The target is an antidote protein of the HigA family, from an addiction module of Alphaproteobacteria: MREHVLPGLNLSVSQAARDLVVTRQTLHRILAGNAAITTEMALRLEKFCGVSSQFWLDRQHQYELQRTKSDLASVLSRIPSRQLVDTVVRKMGASDAE

The starting design is a minibinder of 90 residues: NLSPGELSAEAIQRRYEYQEAKNLKEWDQMLYVVMQKILQIAQERLAAAEGSSEGLQAERRLEIQDAEDGLRQIQARIDAFEARMARLQQ

Predicted structure:
């Protein structure tokens, strides 16, 4: 998968990498879909192209959570469930439920 | 073989794969916006090179072609994910 990337782009990516203050290799890997985005990079991309940093990070977190939940399904099924006090659990999840 | 309302293991796997393809497609749509900005910058750089040497202007045109190729490649990935999603819904 890492070898299947965007061949070319050396000229156009060079100026964008300077504008974003990142290496050309880093930007190329992101555009190829081969790299996760840090919080710092999400803020740089928001300034650069207008797609919000929260949107980048939320989409990445949702994807990673879905994939990790699937990968760990057997392990998770063996963990005993104990409920926290209902008020604490509701507060922790309330803003995400919207 | 299955109870009413019960999904087979194959149906469950198919739903998971559909959602994964959809997530990857939506990610590439955001990368497409980044690549559109890169193209815009390349176009501005060519315009700013008006009156400069032919060599510089040729280099700026290559930057534009490079960015346009990037858009086509990202679009091809999006199209592949869409085709995968369509097959998984059959």
């Amino acid at each position: 998968m890492r070898e299947h990337v965007l061949p070319g782009l050396n000229l156009s990516v060079s100026q964008a990498a300077r504008d974003l203050v990142v290496t050309r290799q880093t930007l190329h890997r992101i555009l190829a879909g081969n790299a996760a985005i840090t919080t710092e990079m999400a803020l740089r991309l928001e300034k650069f192209c207008g797609v919000s940093s929260q949107f980048w990070l939320d989409r990445q977190h949702q994807y990673e959570l879905q994939r990790t939940k699937s990968d760990l399904a057997s392990v998770l099924s063996r963990i005993p469930s104990r409920q926290l006090v209902d008020t604490v659990v509701r507060k922790m999840g309330a803003s995400d439920a919207e | 073989n299955l109870s009413p309302g019960e999904l087979s293991a194959e149906a469950i796997q198919r739903r998971y794969e559909y959602q994964e393809a959809k997530n990857l497609k939506e990610w590439d749509q955001m990368l497409y916006v980044v690549m559109q900005k890169i193209l815009q910058i390349a176009q501005e750089r060519l315009a700013a090179a008006e009156g400069s040497s032919e060599g510089l202007q040729a280099e700026r045109r290559l930057e534009i072609q490079d960015a346009e190729d990037g858009l086509r490649q990202i679009q091809a990935r999006i199209d592949a994910f869409e085709a995968r999603m369509a097959r998984l819904q059959q």

The site is mostly helical. At its centre, target residues I30, L31, L45, F48, C49, V51, F55 and W56 form a hydrophobic surface, which the binder's first helix covers with W27, M30, L31, V33, V34 and I38. On one flank, the same helix passes target R59, Y63, Q66 and S70. On the other, the binder's second helix meets the target's stretch from L6 to S12. All structures and binding effects described here are computed, and none has been measured. Each mutant is compared with its parent, the best design up to that point.

Modelling of E26D with L31F places the mutant far below the parent. D26 keeps the salt bridge to target R59, but F31 loses the leucine's contact with target I30, and binder R77 loses a hydrogen bond to the target backbone. The rigid ring may fit poorly here, although the shortened acid could share the blame.

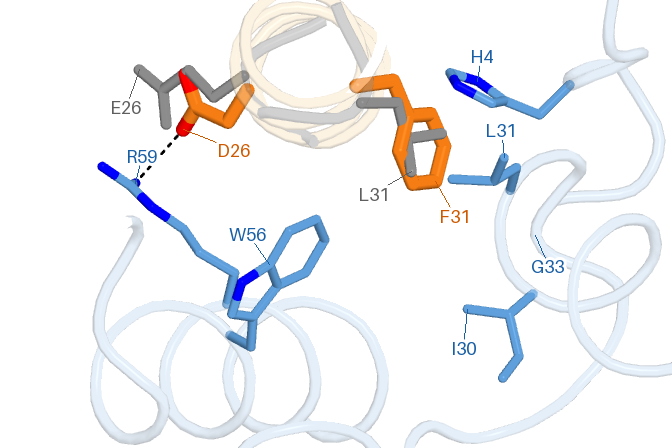
L31F and E26D near target I30, L31, W56 and R59, with old side chains in gray, new ones in orange and target residues in blue. Each close-up shows one of several predicted models, with close polar atoms joined by dashes; the text counts only contacts that most of the models share.

N23A with K37R is expected to improve binding, and this mutant becomes the parent. A23 gives up a hydrogen bond to target Q66 but still rests against target Y63. R37 lies along target F48 and C49, as the lysine did, and adds a hydrogen bond to the backbone of F48. That bond is a plausible source of the gain, but neither mutation is tested alone.

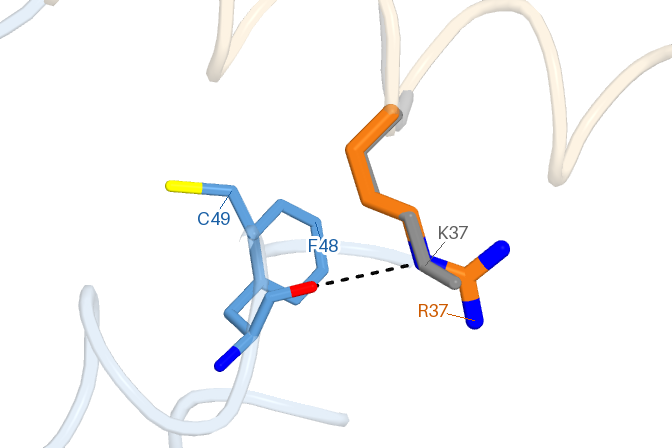
K37R beside target F48 and C49.

The prediction for L31F with R45I is a large loss. F31 retains the leucine's partners and also reaches target L27, while I45 trades a hydrogen bond with target Q15 for contact with target A16 and A17. The binder shifts on the site. Both mutants carrying F31 fare badly, which suggests that the ring disturbs the seating of the helix even when it finds neighbours.

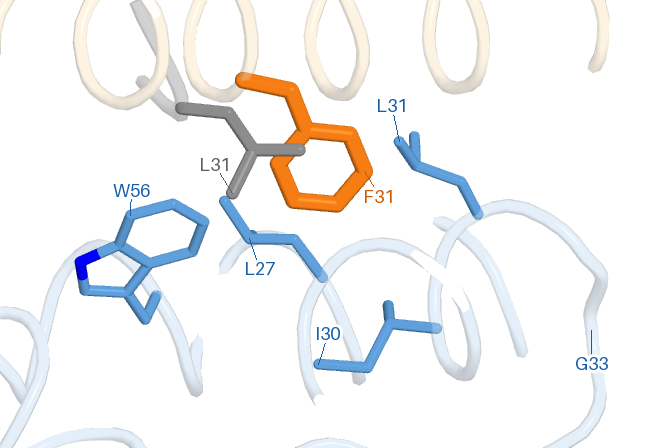
L31F among target L27, I30, L31 and W56.

With R37I and I38W, predicted affinity is severely compromised. No reliable bound arrangement emerges, so only the parent's contacts offer clues. Isoleucine cannot make the arginine's side-chain hydrogen bond, and tryptophan may be too large for the space I38 occupies between target S12, A16 and F48.

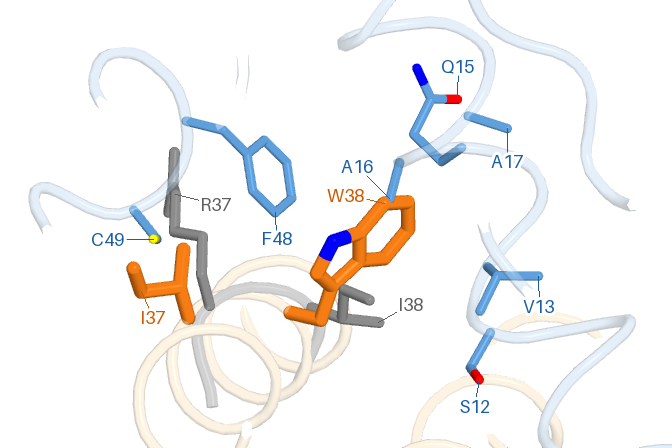
I38W and R37I, laid onto the parent's pose, near target S12, A16, F48 and C49.

For modelled binding, R45P with Q73F is strongly detrimental. F73 makes fuller contact with target L6 than the glutamine did, but position 45 loses its hold on target Q15. Proline also lacks the amide hydrogen that a helix needs, and may distort the first helix.

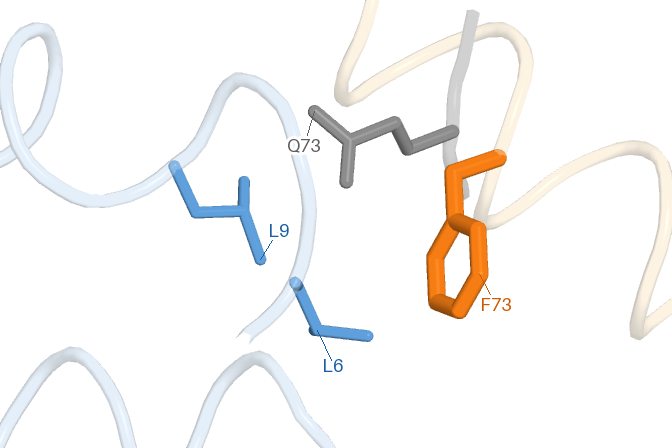
Q73F beside target L6 and L9.

Binding after L24M, V34F, A47E and D66E is predicted to be much weaker. M24 still meets target Y63, E47 stays out of the interface, and E66 gains hydrogen bonds to target L11 and S12. F34 extends to target L20, L27 and C49, but binder L31 parts from target W56 and binder V33 from target C49. The larger side chain may be propping its neighbours off the surface.

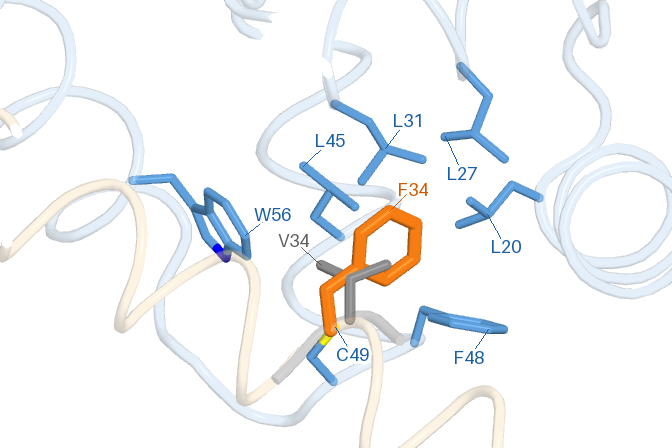
V34F among target L20, L27, L31, L45, F48, C49 and W56.

Computation puts R37I with Q73E far below the parent, and the complex cannot be modelled with confidence. Binder Q73 only grazes target L6 in the parent, whereas R37 is hydrogen-bonded to the target. Since both mutants containing R37I lose a defined fit, suspicion falls on the short, branched replacement for arginine.

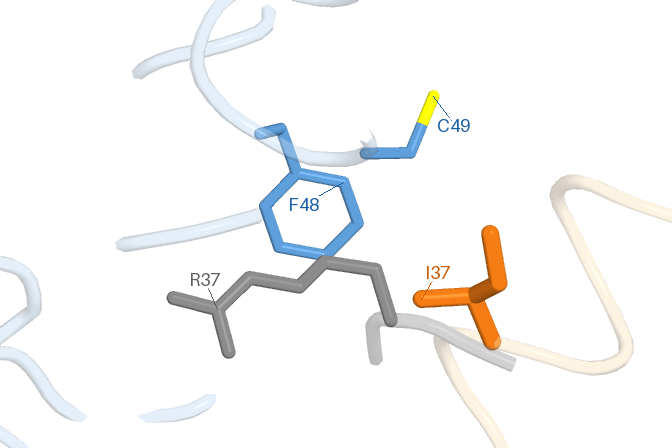
R37I beside target F48 and C49.

E20Q with M30E is expected to weaken binding greatly. Q20 leaves target Y63, as does binder A23. E30 loses the methionine's contact with target R59 and remains against target V51, F55 and W56. Removing water from a carboxylate in such nonpolar surroundings is probably costly.

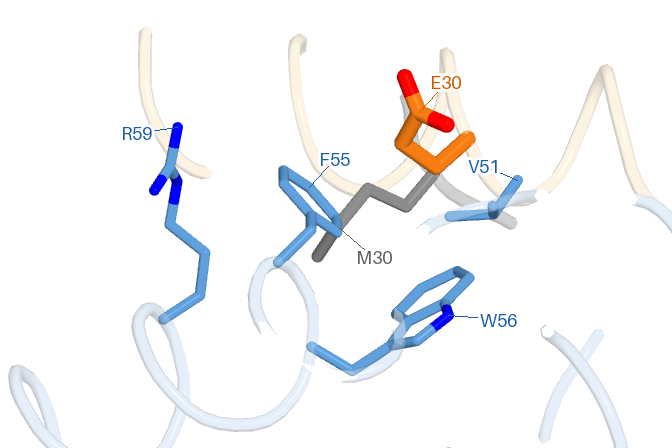
M30E near target V51, F55, W56 and R59.

The computed result for I38S, D66Q, I74V and R77K is a large loss. S38 scarcely reaches the target residues that isoleucine covered, and K77 lacks the arginine's hydrogen bonds to the backbone of target L31 and A32. Q66 finds a hydrogen bond to target Q15, position 74 remains marginal, and the binder moves. Losing an anchor on each helix could explain the result.

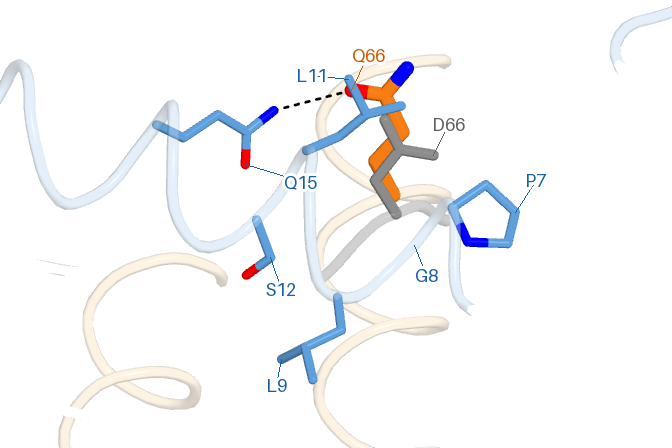
D66Q near target G8, L11, S12 and Q15.

Modelled affinity with V33L and R77V is heavily compromised. L33 meets target F55 in place of C49 and V51, and V77 has no polar side chain to offer the target backbone. Binder W27 and L31 also lose contact with target W56 and I30, respectively. Either mutation could be responsible, though removal of R77 again accompanies a large loss.

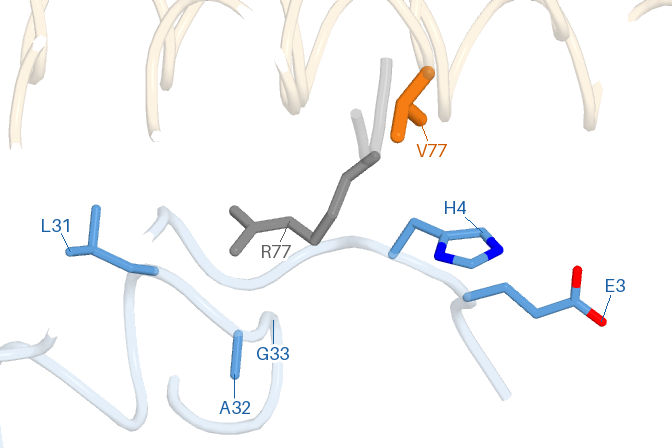
R77V near target L31, A32 and G33.

For predicted binding, the combination of Q19M, E20M, M30G and M35Q is beneficial, and all four pass into the new parent. M19 stays on target Q66, while M20 spreads across target Y63, Q66 and R67, where glutamate touched only the tyrosine. Methionine's flexible, nonpolar chain should suit both an aromatic ring and the aliphatic stems of polar residues. Nearby, binder Q13 gains a hydrogen bond to target S70.

G30 and Q35, by contrast, largely withdraw from the hydrophobic centre, and binder R37 loses its hydrogen bond. Less bulk may let the helix settle better, but the four contributions cannot be separated.

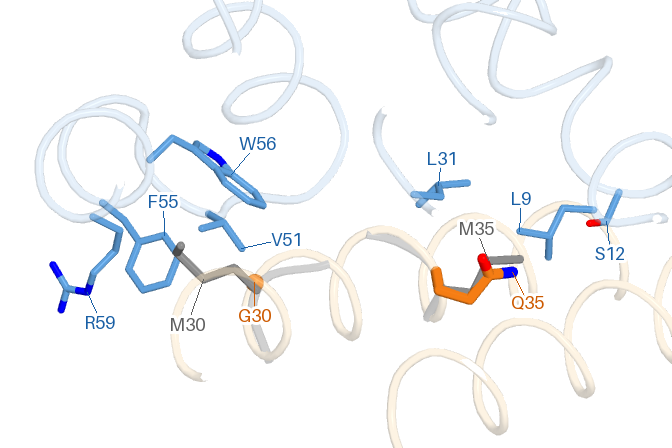
M30G and M35Q near target L9, S12, L31, V51, F55 and W56.

Binding after M20E, G30M, R37K and R84E is computed to be weaker. E20 retreats to target Y63 alone, while M30 regains target F55, W56 and R59. K37 keeps contact with target F48, and position 84 remains outside the interface. Refilling position 30 thus fails to rescue this mutant, consistent with a useful role for M20, G30 or both.

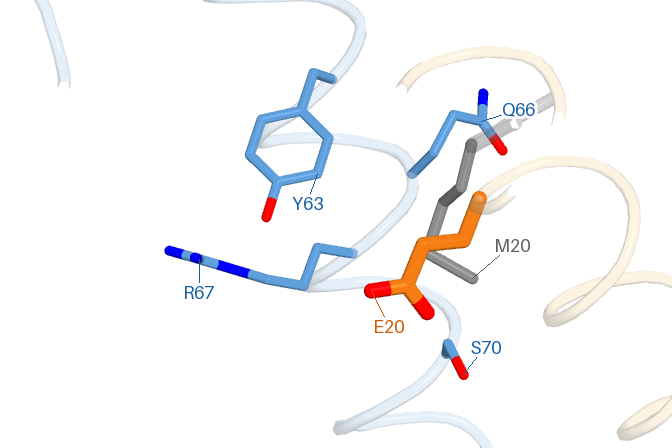
M20E near target Y63, Q66, R67 and S70.

Modelling of L31Y places it below the parent. Tyrosine keeps the leucine's partners and adds a hydrogen bond to the backbone of target I30, yet binder V34 loses target C49 and binder I38 loses target L31. This single mutation gives the clearest evidence against an aromatic ring here: the new bond apparently does not repay the disturbed packing.

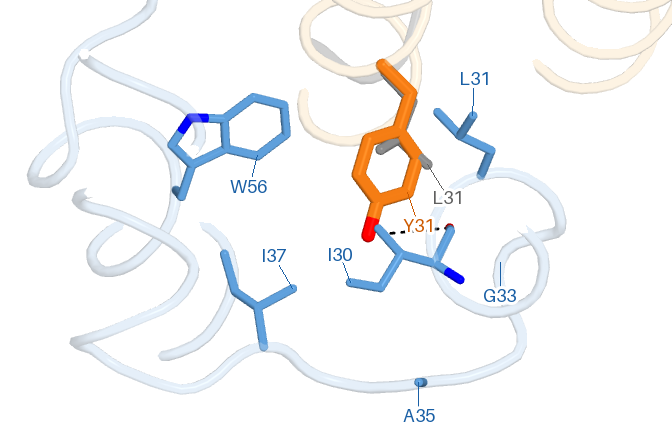
L31Y among target I30, L31 and W56.

A23D, W27L, D66V and Q73W together are expected to leave binding about as it is, and the parent is retained. V66 forfeits the aspartate's hydrogen bonds to target L9, L11 and S12. Meanwhile D23 bonds to the backbone of target Y63, L27 lies against target W56 and R59, and W73 reaches target L31 and A32. Gains may offset losses, or the bonds made by D66 may be worth less than they appear.

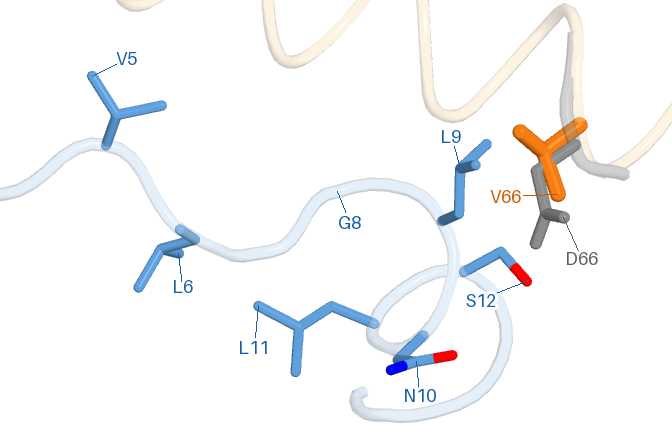
D66V beside target G8, L9, L11 and S12.

The prediction for W27V, G30Y, D66T and I74W is a large loss. With no dependable model of the complex, new contacts cannot be assigned. Two large rings replace residues that only skim the target in the parent, so crowding is one possible cause.

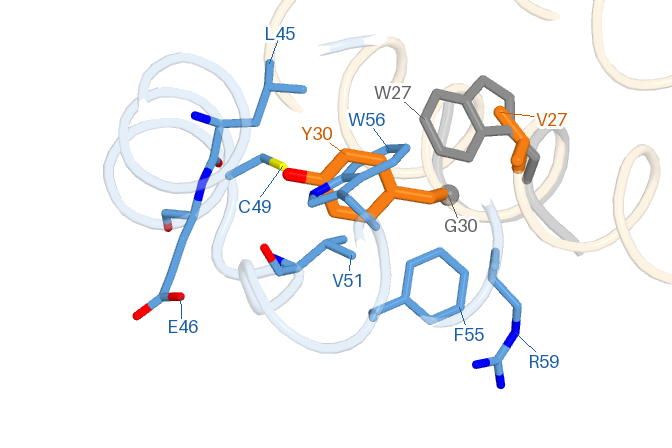
W27V and G30Y, laid onto the parent's pose, near target V51, F55, W56 and R59.

With D69N, predicted affinity is essentially unaltered, and the mutation is not kept. Neither side chain makes a lasting contact with the target, so this charge seems to matter little.

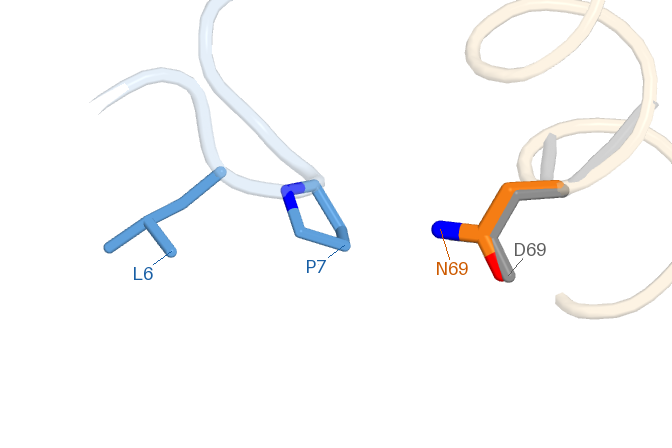
D69N with target L6 and P7.

For computed binding, W27I is beneficial, and the mutant becomes the parent. Tryptophan touched target I37, W56 and Q60, whereas isoleucine rests on target R59. Binder A23 gains target Q62, and binder I41 and R45 gain target S12, although some central packing and the bond from R45 to target Q15 disappear. The local contacts do not explain the gain; a smaller hydrophobic residue may allow a better fit along the whole helix.

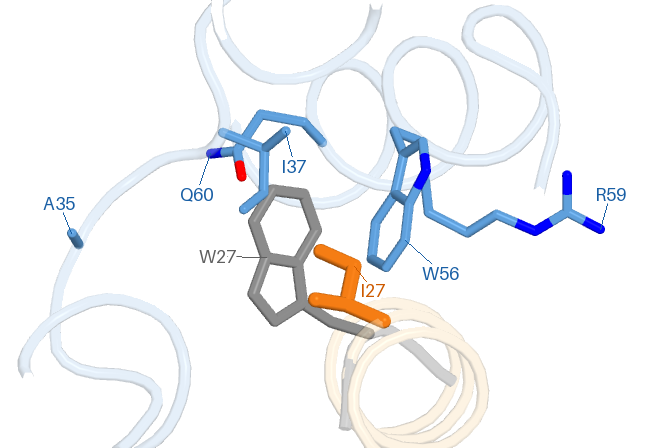
W27I near target I37, W56, R59 and Q60.

Binding after A23S and E63D is predicted to be about the same, so the parent stands. S23 keeps target Y63 but loses target Q62. D63 preserves the hydrogen bond to target S12 and adds others to the backbone of target L11 and S12. Such bonds may do little more than replace bonds to water.

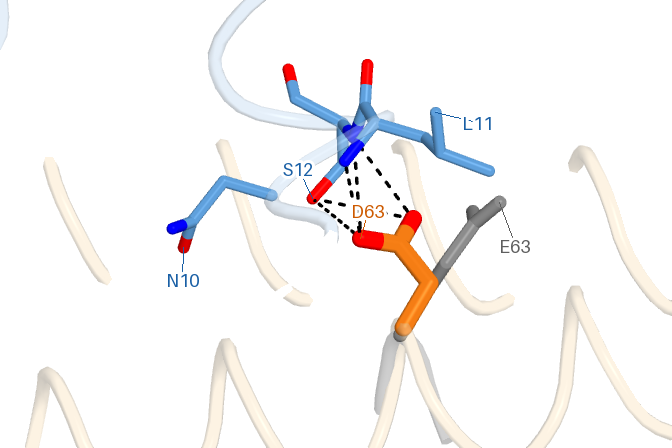
E63D beside target N10, L11 and S12.

The best design carries Q19M, E20M, N23A, W27I, M30G, M35Q and K37R, has a confidently modelled interface, and is predicted to bind far better than the start: NLSPGELSAEAIQRRYEYMMAKALKEIDQGLYVVQQRILQIAQERLAAAEGSSEGLQAERRLEIQDAEDGLRQIQARIDAFEARMARLQQ

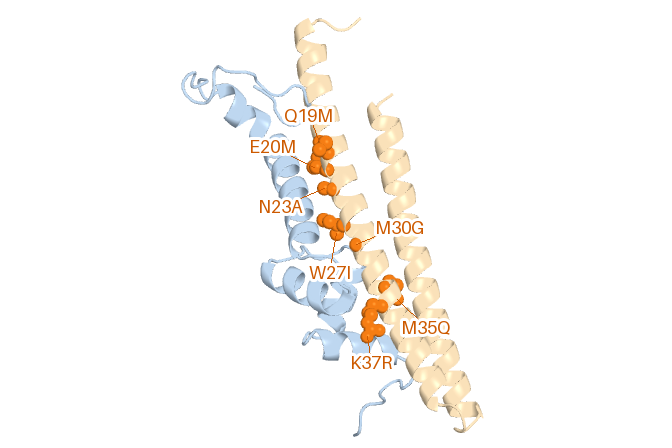
The final complex, with the target in pale blue, the binder in pale orange and side chains that differ from the start as orange spheres.

Against this target, the predictions favor a helix that presents moderately sized aliphatic side chains to the hydrophobic centre: binder L31, V33, V34 and I38, with isoleucine preferred to tryptophan at 27. Glycine at 30 and glutamine at 35 are compatible with that fit. On the flank around target Y63 and Q66, the favored binder surface is largely nonpolar, made of M19, M20, A23 and L24. The best design also keeps long charged side chains at the rim, with E26 paired to target R59, R37 along target F48, R45 near target S12, and R77 bonded to the backbone of target L31 and A32. Extra hydrogen bonds from binder positions 63 and 66 bring no evident advantage.

The predictions disfavor an aromatic residue at binder position 31. On the less direct evidence of combined mutations, they also argue against large rings at 30, 34 and 38, a carboxylate at 30, serine at 38, isoleucine at 37, and the loss of arginine at 45 or 77. The seating of the whole helix appears to matter more than the reach of any one side chain.